Biochemist: The target is transcription elongation factor 1 homolog.

Its sequence is: TKHPPPVQMGRRKSKRKPPPKKKMTGNLDTQFTCPFCNHEKSCDVKMERTRNTGIISCSVCLEEFQTPITYLSEPVDVYSDWIDACEAANQ

The starting minibinder is: QMNLMLEVQKTINAIESIMKTRRSELRELERMARKVGGAARKKIIREAKKLEMIYEKLIRIFIRRLIKLLQ

Predicted starting complex, target first:
Amino acid sequence: TKHPPPVQMGRRKSKRKPPPKKKMTGNLDTQFTCPFCNHEKSCDVKMERTRNTGIISCSVCLEEFQTPITYLSEPVDVYSDWIDACEAANQ
Amino acid sequence: QMNLMLEVQKTINAIESIMKTRRSELRELERMARKVGGAARKKIIREAKKLEMIYEKLIRIFIRRLIKLLQ
């Protein structure tokens, strides 16, 4: 088997064009309330589908969580797993 | 003690905040679902049901913290 392509690092754009805005009607919000510090919209989900890993982290208290995902998984599913883990730890 | 009272108040405030967030987010998803049909609407309804269950668990987490503080 061959290596997958490397991560492209063409991030330093010299173009003036701003990044595209994501316009969605539907499940727009992927920022969630932190189960530790309770800050709203402080938790962001990264879906690393090539690694089958969902990562959620709070930008305020820096708590984070990883969980396996599938191609059917959505950001809310990663958040659900985190909340389940928090509830289980409190039992 | 003063530290305990502050933690109790913070926990009460968190519960209230979570309940407000739950209400507003579910209302927004309902509004979005009314604008679309078919598969798109079903997807939004499914997400709303997931979020409702998640918020119930989150509220339980903070209620349990409050109960422990008051023991």

Structural biologist: All the structures and binding effects we discuss are computed predictions, not experimental measurements.

Biochemist: Do the binder changes A14T, I44S and I54Y together weaken binding?

Structural biologist: Yes, predicted binding falls sharply, so the starting design remains our reference, the best so far, on which each mutant is built. Originally, binder A14 rests against target N38, I44 has no stable partner, and I54 nestles against the target's helical Y79, S80 and I83. The mutant cannot be placed reliably on the target. Tyrosine may be too bulky at 54, but its effect isn't isolated.

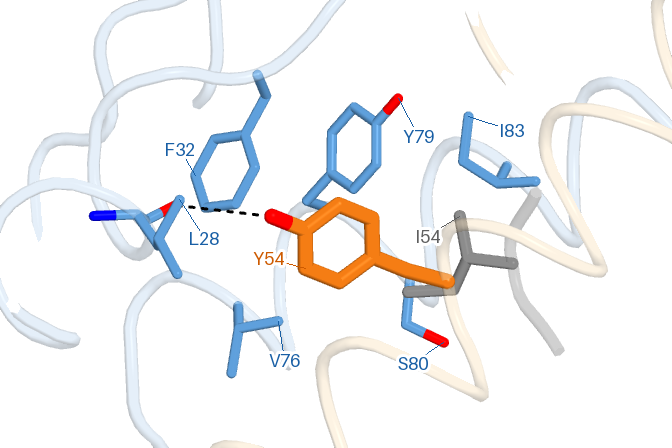
I54Y near target L28, F32, V76, Y79, S80 and I83, with the old side chain gray, the new one orange and target residues blue. Throughout, dashed lines are the polar contacts of just the one model drawn; the text goes by what most predictions agree on, which may be fewer bonds.

Biochemist: How does binding shift, if at all, with T21R?

Structural biologist: It shifts far downward in the prediction, and the reference stays. T21, on the binder's first helix, hydrogen-bonds to target E40. Arginine instead bonds to target T33 and the Q31 backbone, while binder L51, I54 and L58 lose some packing. Giving up the bond to E40 may be the cost.

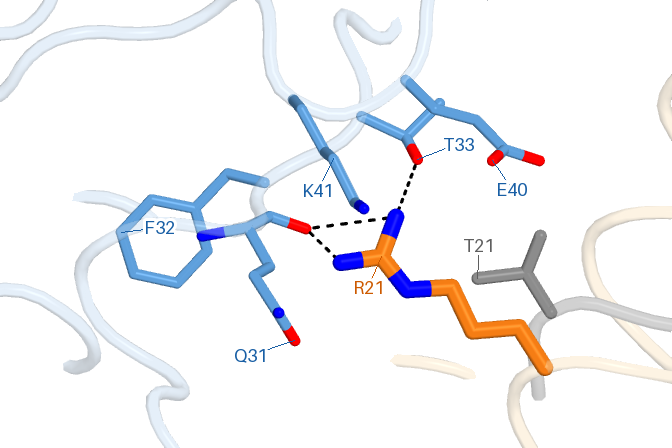
T21R with target Q31, T33 and E40.

Biochemist: How does K43R stack up against the reference?

Structural biologist: Ahead on predicted binding, so it becomes the reference. Both side chains, on the binder's second helix, form a salt bridge with target E74. The contacts alone don't explain the gain, though arginine's broader charged group may hold that pairing more easily.

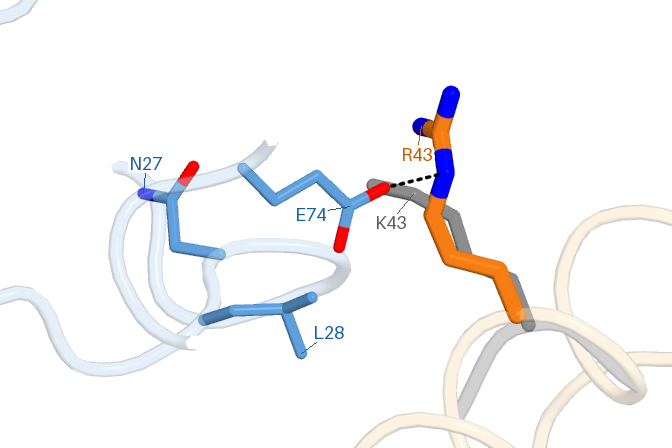
K43R with target N27, L28 and E74.

Biochemist: Is the E47H mutant going to bind worse?

Structural biologist: No, it is predicted to bind better, and H47 is carried forward. The binder's glutamate sits close to target E74, another negative charge. Histidine preserves the packing against target L28 and V76, so the benefit probably comes from relieving that repulsion.

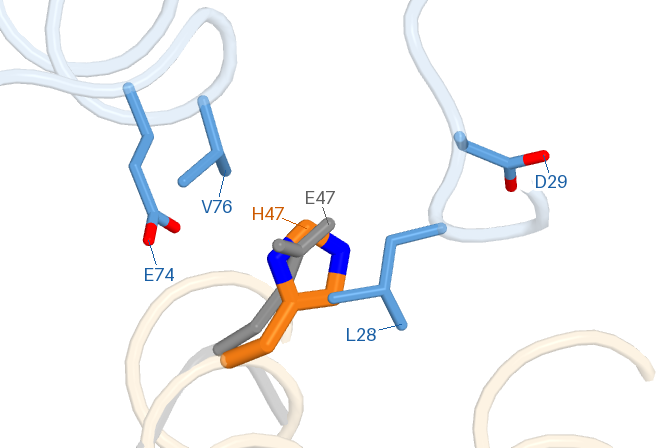
E47H with target L28, E74 and V76.

Biochemist: What does R64Q do to recognition of the target?

Structural biologist: Predicted recognition is essentially the same, so R64 stays. Late in the binder's second helix, arginine lies against target N90, whereas glutamine only grazes N90 and Q91. That packing seems to contribute little.

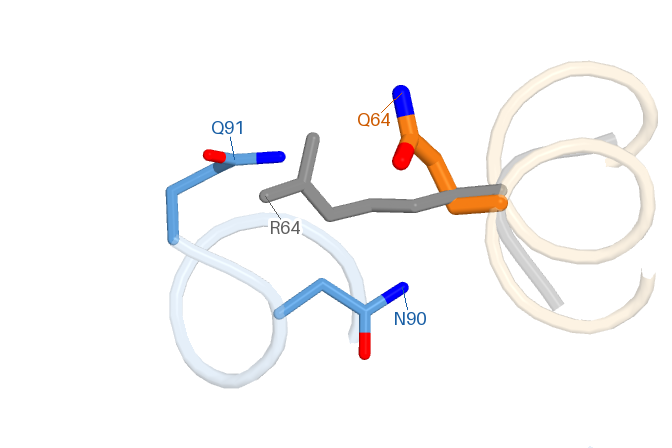
R64Q with target N90 and Q91.

Biochemist: Does R31Q weaken binding?

Structural biologist: No, modelled binding looks unaffected, and the reference stands. Neither side chain at this first-helix position engages the target consistently, which may be why the charge is dispensable.

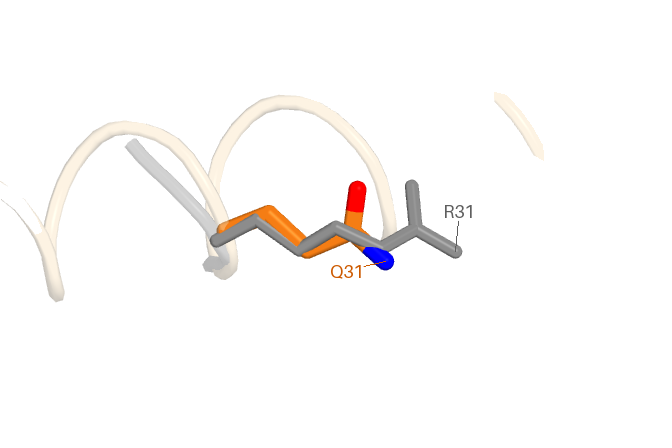
R31Q, with no target residue close enough to draw.

Biochemist: Can you tell me how binding shifts with I18V, I44R and F62N?

Structural biologist: It doesn't shift appreciably in the prediction, so none is kept. The shorter valine at binder position 18 loses contact with target N38. Where I44 only brushes target L28, arginine packs against it and bonds to the G26 backbone. F62N trades packing on target P35 and N38 for a hydrogen bond to N38. Elsewhere, binder R46 gains a salt bridge to target D77, while R65 loses its bond to target F36. Gains and losses may cancel.

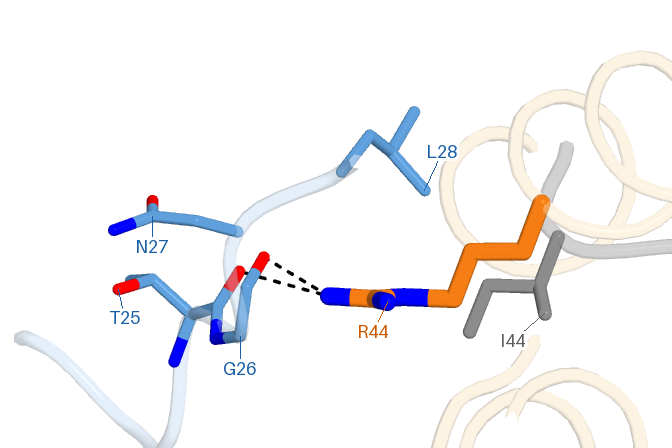
I44R with target T25, G26, N27 and L28.

Biochemist: How does M53D compare with the reference?

Structural biologist: Roughly level on computed binding, and it isn't adopted. Although position 53 neighbours the binder's interface residue I54, neither methionine nor aspartate makes lasting contact with the target.

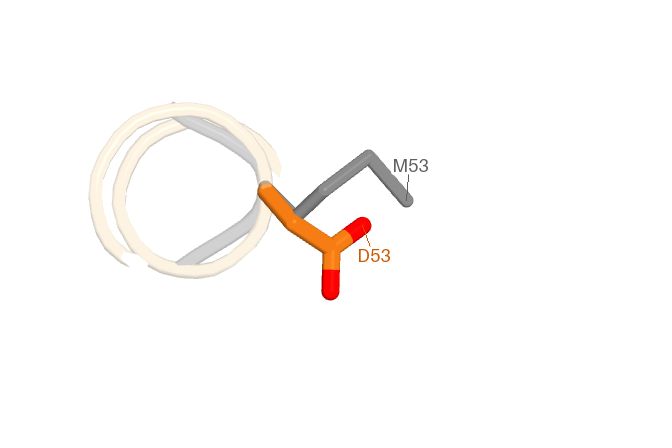
M53D, with no target residue near enough to show.

Biochemist: Will a mutant with S17E, T21R and L26V bind worse?

Structural biologist: No, it is expected to bind about equally, so the reference holds. Binder S17 and T21 both hydrogen-bond to target E40 beforehand. Afterwards, E17 and R21 bond to target N38, and R21 also lies against T33 and forms a salt bridge with E40. Binder position 26 stays out of contact. That bridge, absent with T21R alone, may explain why arginine is tolerated here.

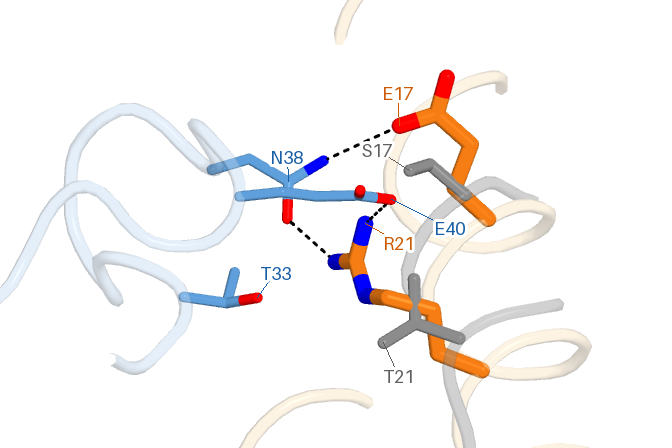
T21R and S17E with target T33, N38 and E40.

Biochemist: Help me understand how A14L, I44K and I61M affect recognition.

Structural biologist: Predicted recognition suffers badly, and all are dropped. Binder L14 still meets target N38, K44 skims target D29 instead of L28, and M61 adds target N90 to isoleucine's contacts with C86 and E87. Those differences look mild, but elsewhere binder I18 leaves target N38, and R43 loses its bridge to target E74. These losses may outweigh new contacts along the first helix, though no single change can be blamed.

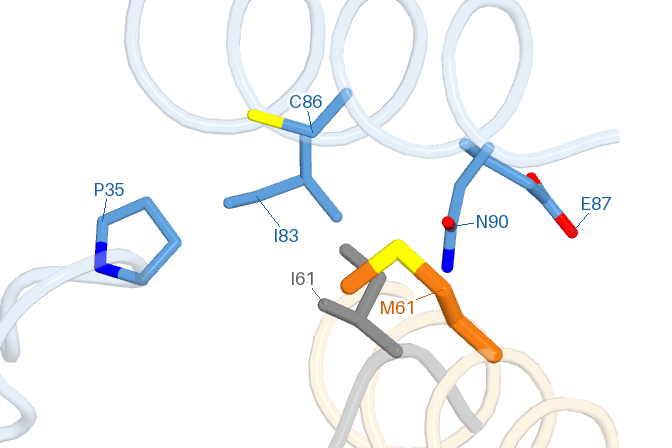
I61M with target C86, E87 and N90.

Biochemist: Does T21S weaken binding?

Structural biologist: No, predicted binding looks unaffected, and T21 stays. Serine keeps the hydroxyl that bonds to target E40, suggesting that threonine's methyl group matters little. Binder L51 slips off target V76 without evident cost.

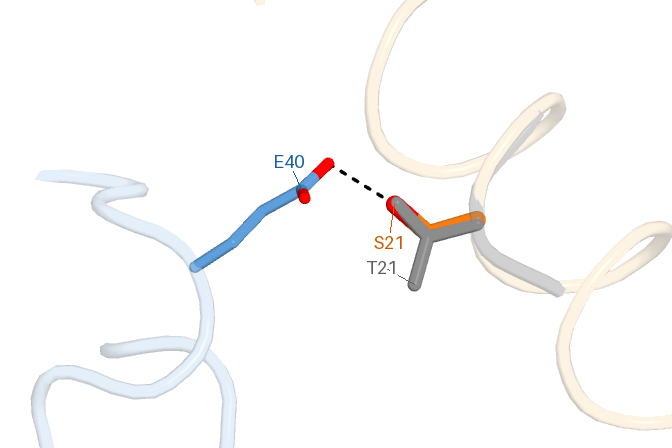
T21S with target E40.

Biochemist: Which way, if any, does binding move with R43K, I54V and I61R?

Structural biologist: Steeply downward in the prediction, so the reference is unchanged. Binder K43 keeps target L28 but loses T25 and the E74 bridge. The smaller V54 retains target Y79 and S80 but misses I83. R61 keeps isoleucine's packing, bonds to the target's P35 and C86 backbones and pairs with E87, while binder R60 loses its own E87 bridge. The arginines may compete, and undoing K43R probably hurts too.

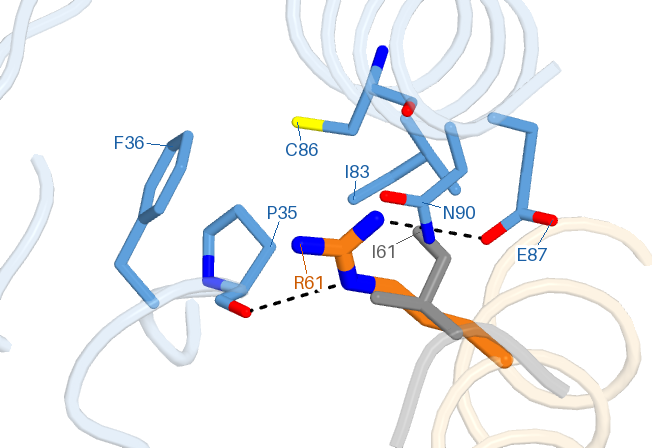
I61R with target P35, C86 and E87.

Biochemist: Where does a mutant with R22K, H47R and M53E stand against the reference?

Structural biologist: Far behind on predicted binding, so it is discarded. Binder positions 22 and 53 have no settled target partner before or after. R47 keeps target V76 but trades histidine's L28 packing for a salt bridge with D29. Meanwhile, binder R43 loses target E74, and I54 loses target I83. Arginine one turn from R43 might disturb that neighbour, although the other changes could contribute.

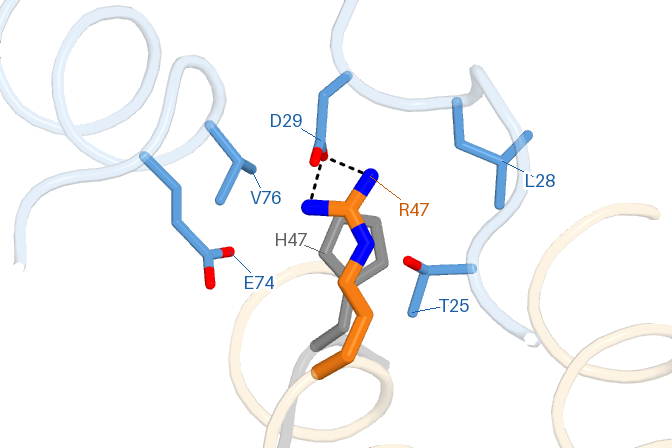
H47R with target L28, D29, E74 and V76.

Biochemist: Is R64A going to bind worse?

Structural biologist: No, about equally in the model, and R64 remains. Alanine removes most of the binder side chain, leaving only a glancing contact with target N90. As with glutamine, arginine's packing appears dispensable.

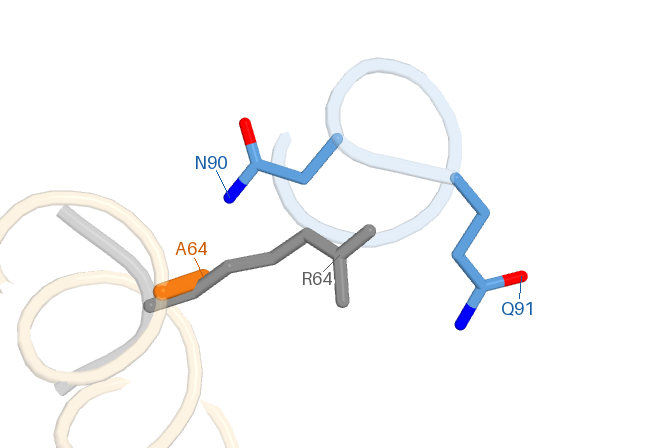
R64A with target N90 and Q91.

Biochemist: I wonder how I18N, T21R and F62W affect recognition.

Structural biologist: Predicted recognition improves, making this the reference. Binder N18 replaces nonpolar packing on target N38 with a hydrogen bond. R21 turns threonine's hydrogen bond to target E40 into a salt bridge and also bonds to N38's side chain and backbone. The larger ring of W62 lies on target F36 and N38 rather than P35 and N38. Binder S17 also bonds to N38, and R46 pairs with target D77, though L51 and L58 lose some packing. A better polar fit around this target loop plausibly helps, but the credit belongs to the combination.

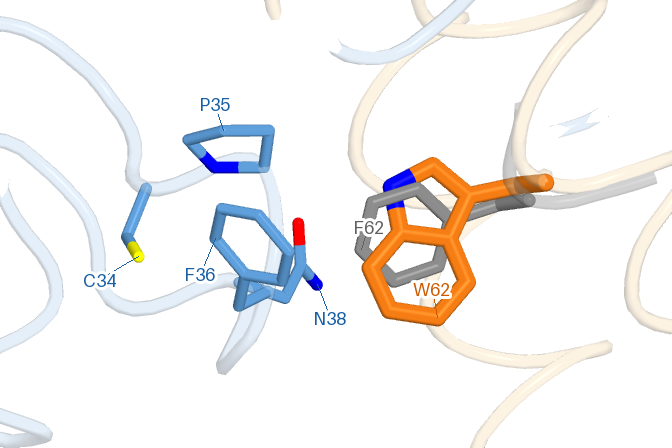
F62W with target P35, F36 and N38.

Biochemist: Does K42M weaken binding?

Structural biologist: No, computed binding looks unaffected, so K42 stays. Neither residue at this second-helix position holds on to the target. Binder R21 trades its bond to the target's N38 backbone for one to T33, and A40 leaves target T25, apparently without penalty.

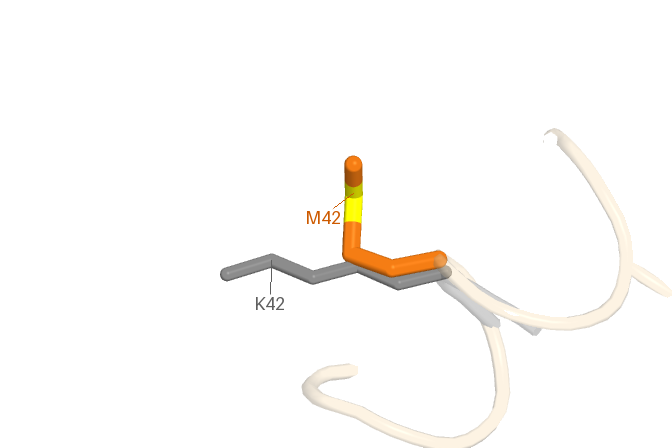
K42M, with no target residue within drawing range.

Biochemist: Does binding shift with A40M?

Structural biologist: Not noticeably in the prediction, and A40 is retained. Both alanine and methionine rest against target T25, so extra nonpolar bulk seems to add nothing. Binder R21 again loses its bond to the target's N38 backbone.

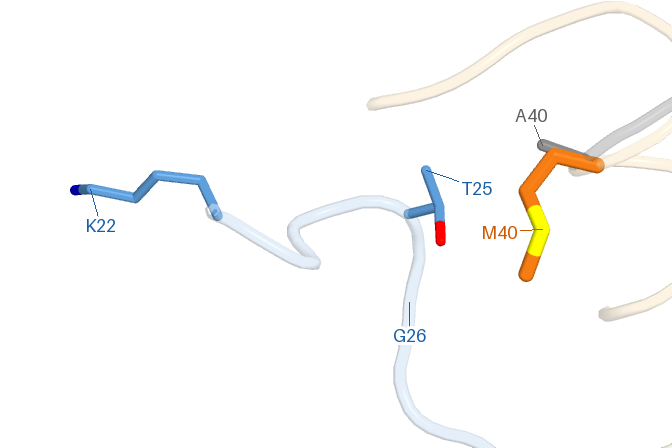
A40M with target K22, T25 and G26.

Biochemist: How do N18Y, R43V and K68T together stack up?

Structural biologist: Behind the reference on predicted binding, so they aren't kept. Binder Y18 still bonds to target N38, adding packing there and on T33, plus a bond to the C34 backbone. However, binder S17 and R21 lose their N38 bonds. V43 touches target T25 but gives up L28 and the E74 bridge, and T68 loses lysine's bond to the target's N90 backbone. Crowding by tyrosine or the lost reach and charge could each contribute.

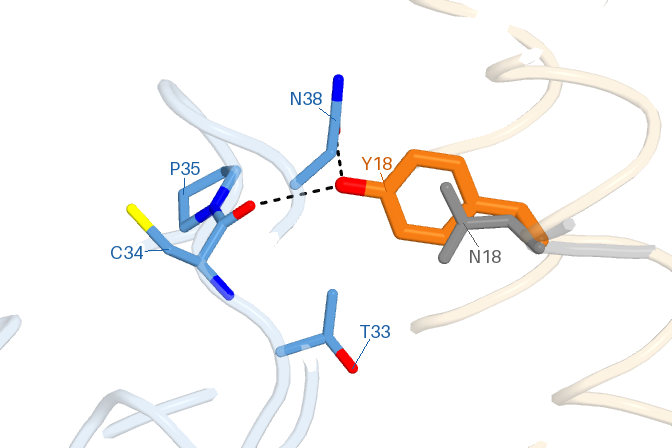
N18Y with target T33, C34 and N38.

Biochemist: Which design is best overall?

Structural biologist: The one carrying I18N, T21R, K43R, E47H and F62W. It is predicted to bind far better than the start, with a confidently modelled interface.

Its sequence is: QMNLMLEVQKTINAIESNMKRRRSELRELERMARKVGGAARKRIIRHAKKLEMIYEKLIRIWIRRLIKLLQ

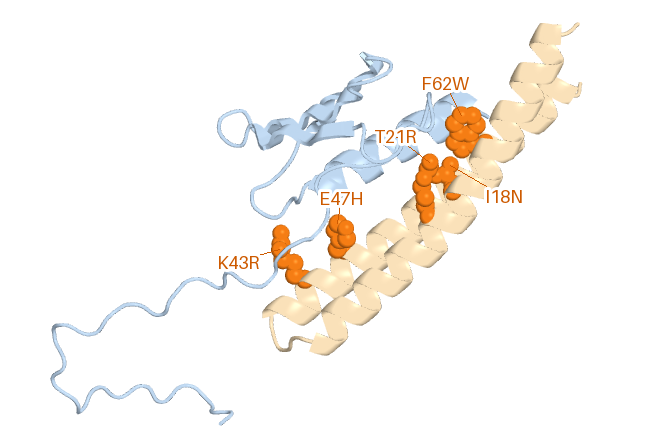
The whole final complex, with the target pale blue, the binder pale orange and side chains that differ from the start as orange spheres.

Biochemist: So what does this target want from a binder?

Structural biologist: The predictions favor arginine at binder position 43, paired with target E74, and histidine rather than glutamate at 47, against target L28 and V76. Each helps as a single change. Around the target's F36, N38 and E40, they favor polar N18, positive R21 and aromatic W62 as a set.

Along the target's helix, binder I54 and I61 supply nonpolar packing, while R46, K50, K57 and R60 meet the target's acidic D77, D84 and E87, though none is tested alone. Binder positions 31, 40, 42, 53 and 64 tolerate the single changes tried.

The predictions argue against combinations that break the bridge to target E74, and against an arginine at 21 that misses target E40. Replacing binder I54 or I61, or putting arginine at 47, also looks risky, although that evidence comes only from combined changes.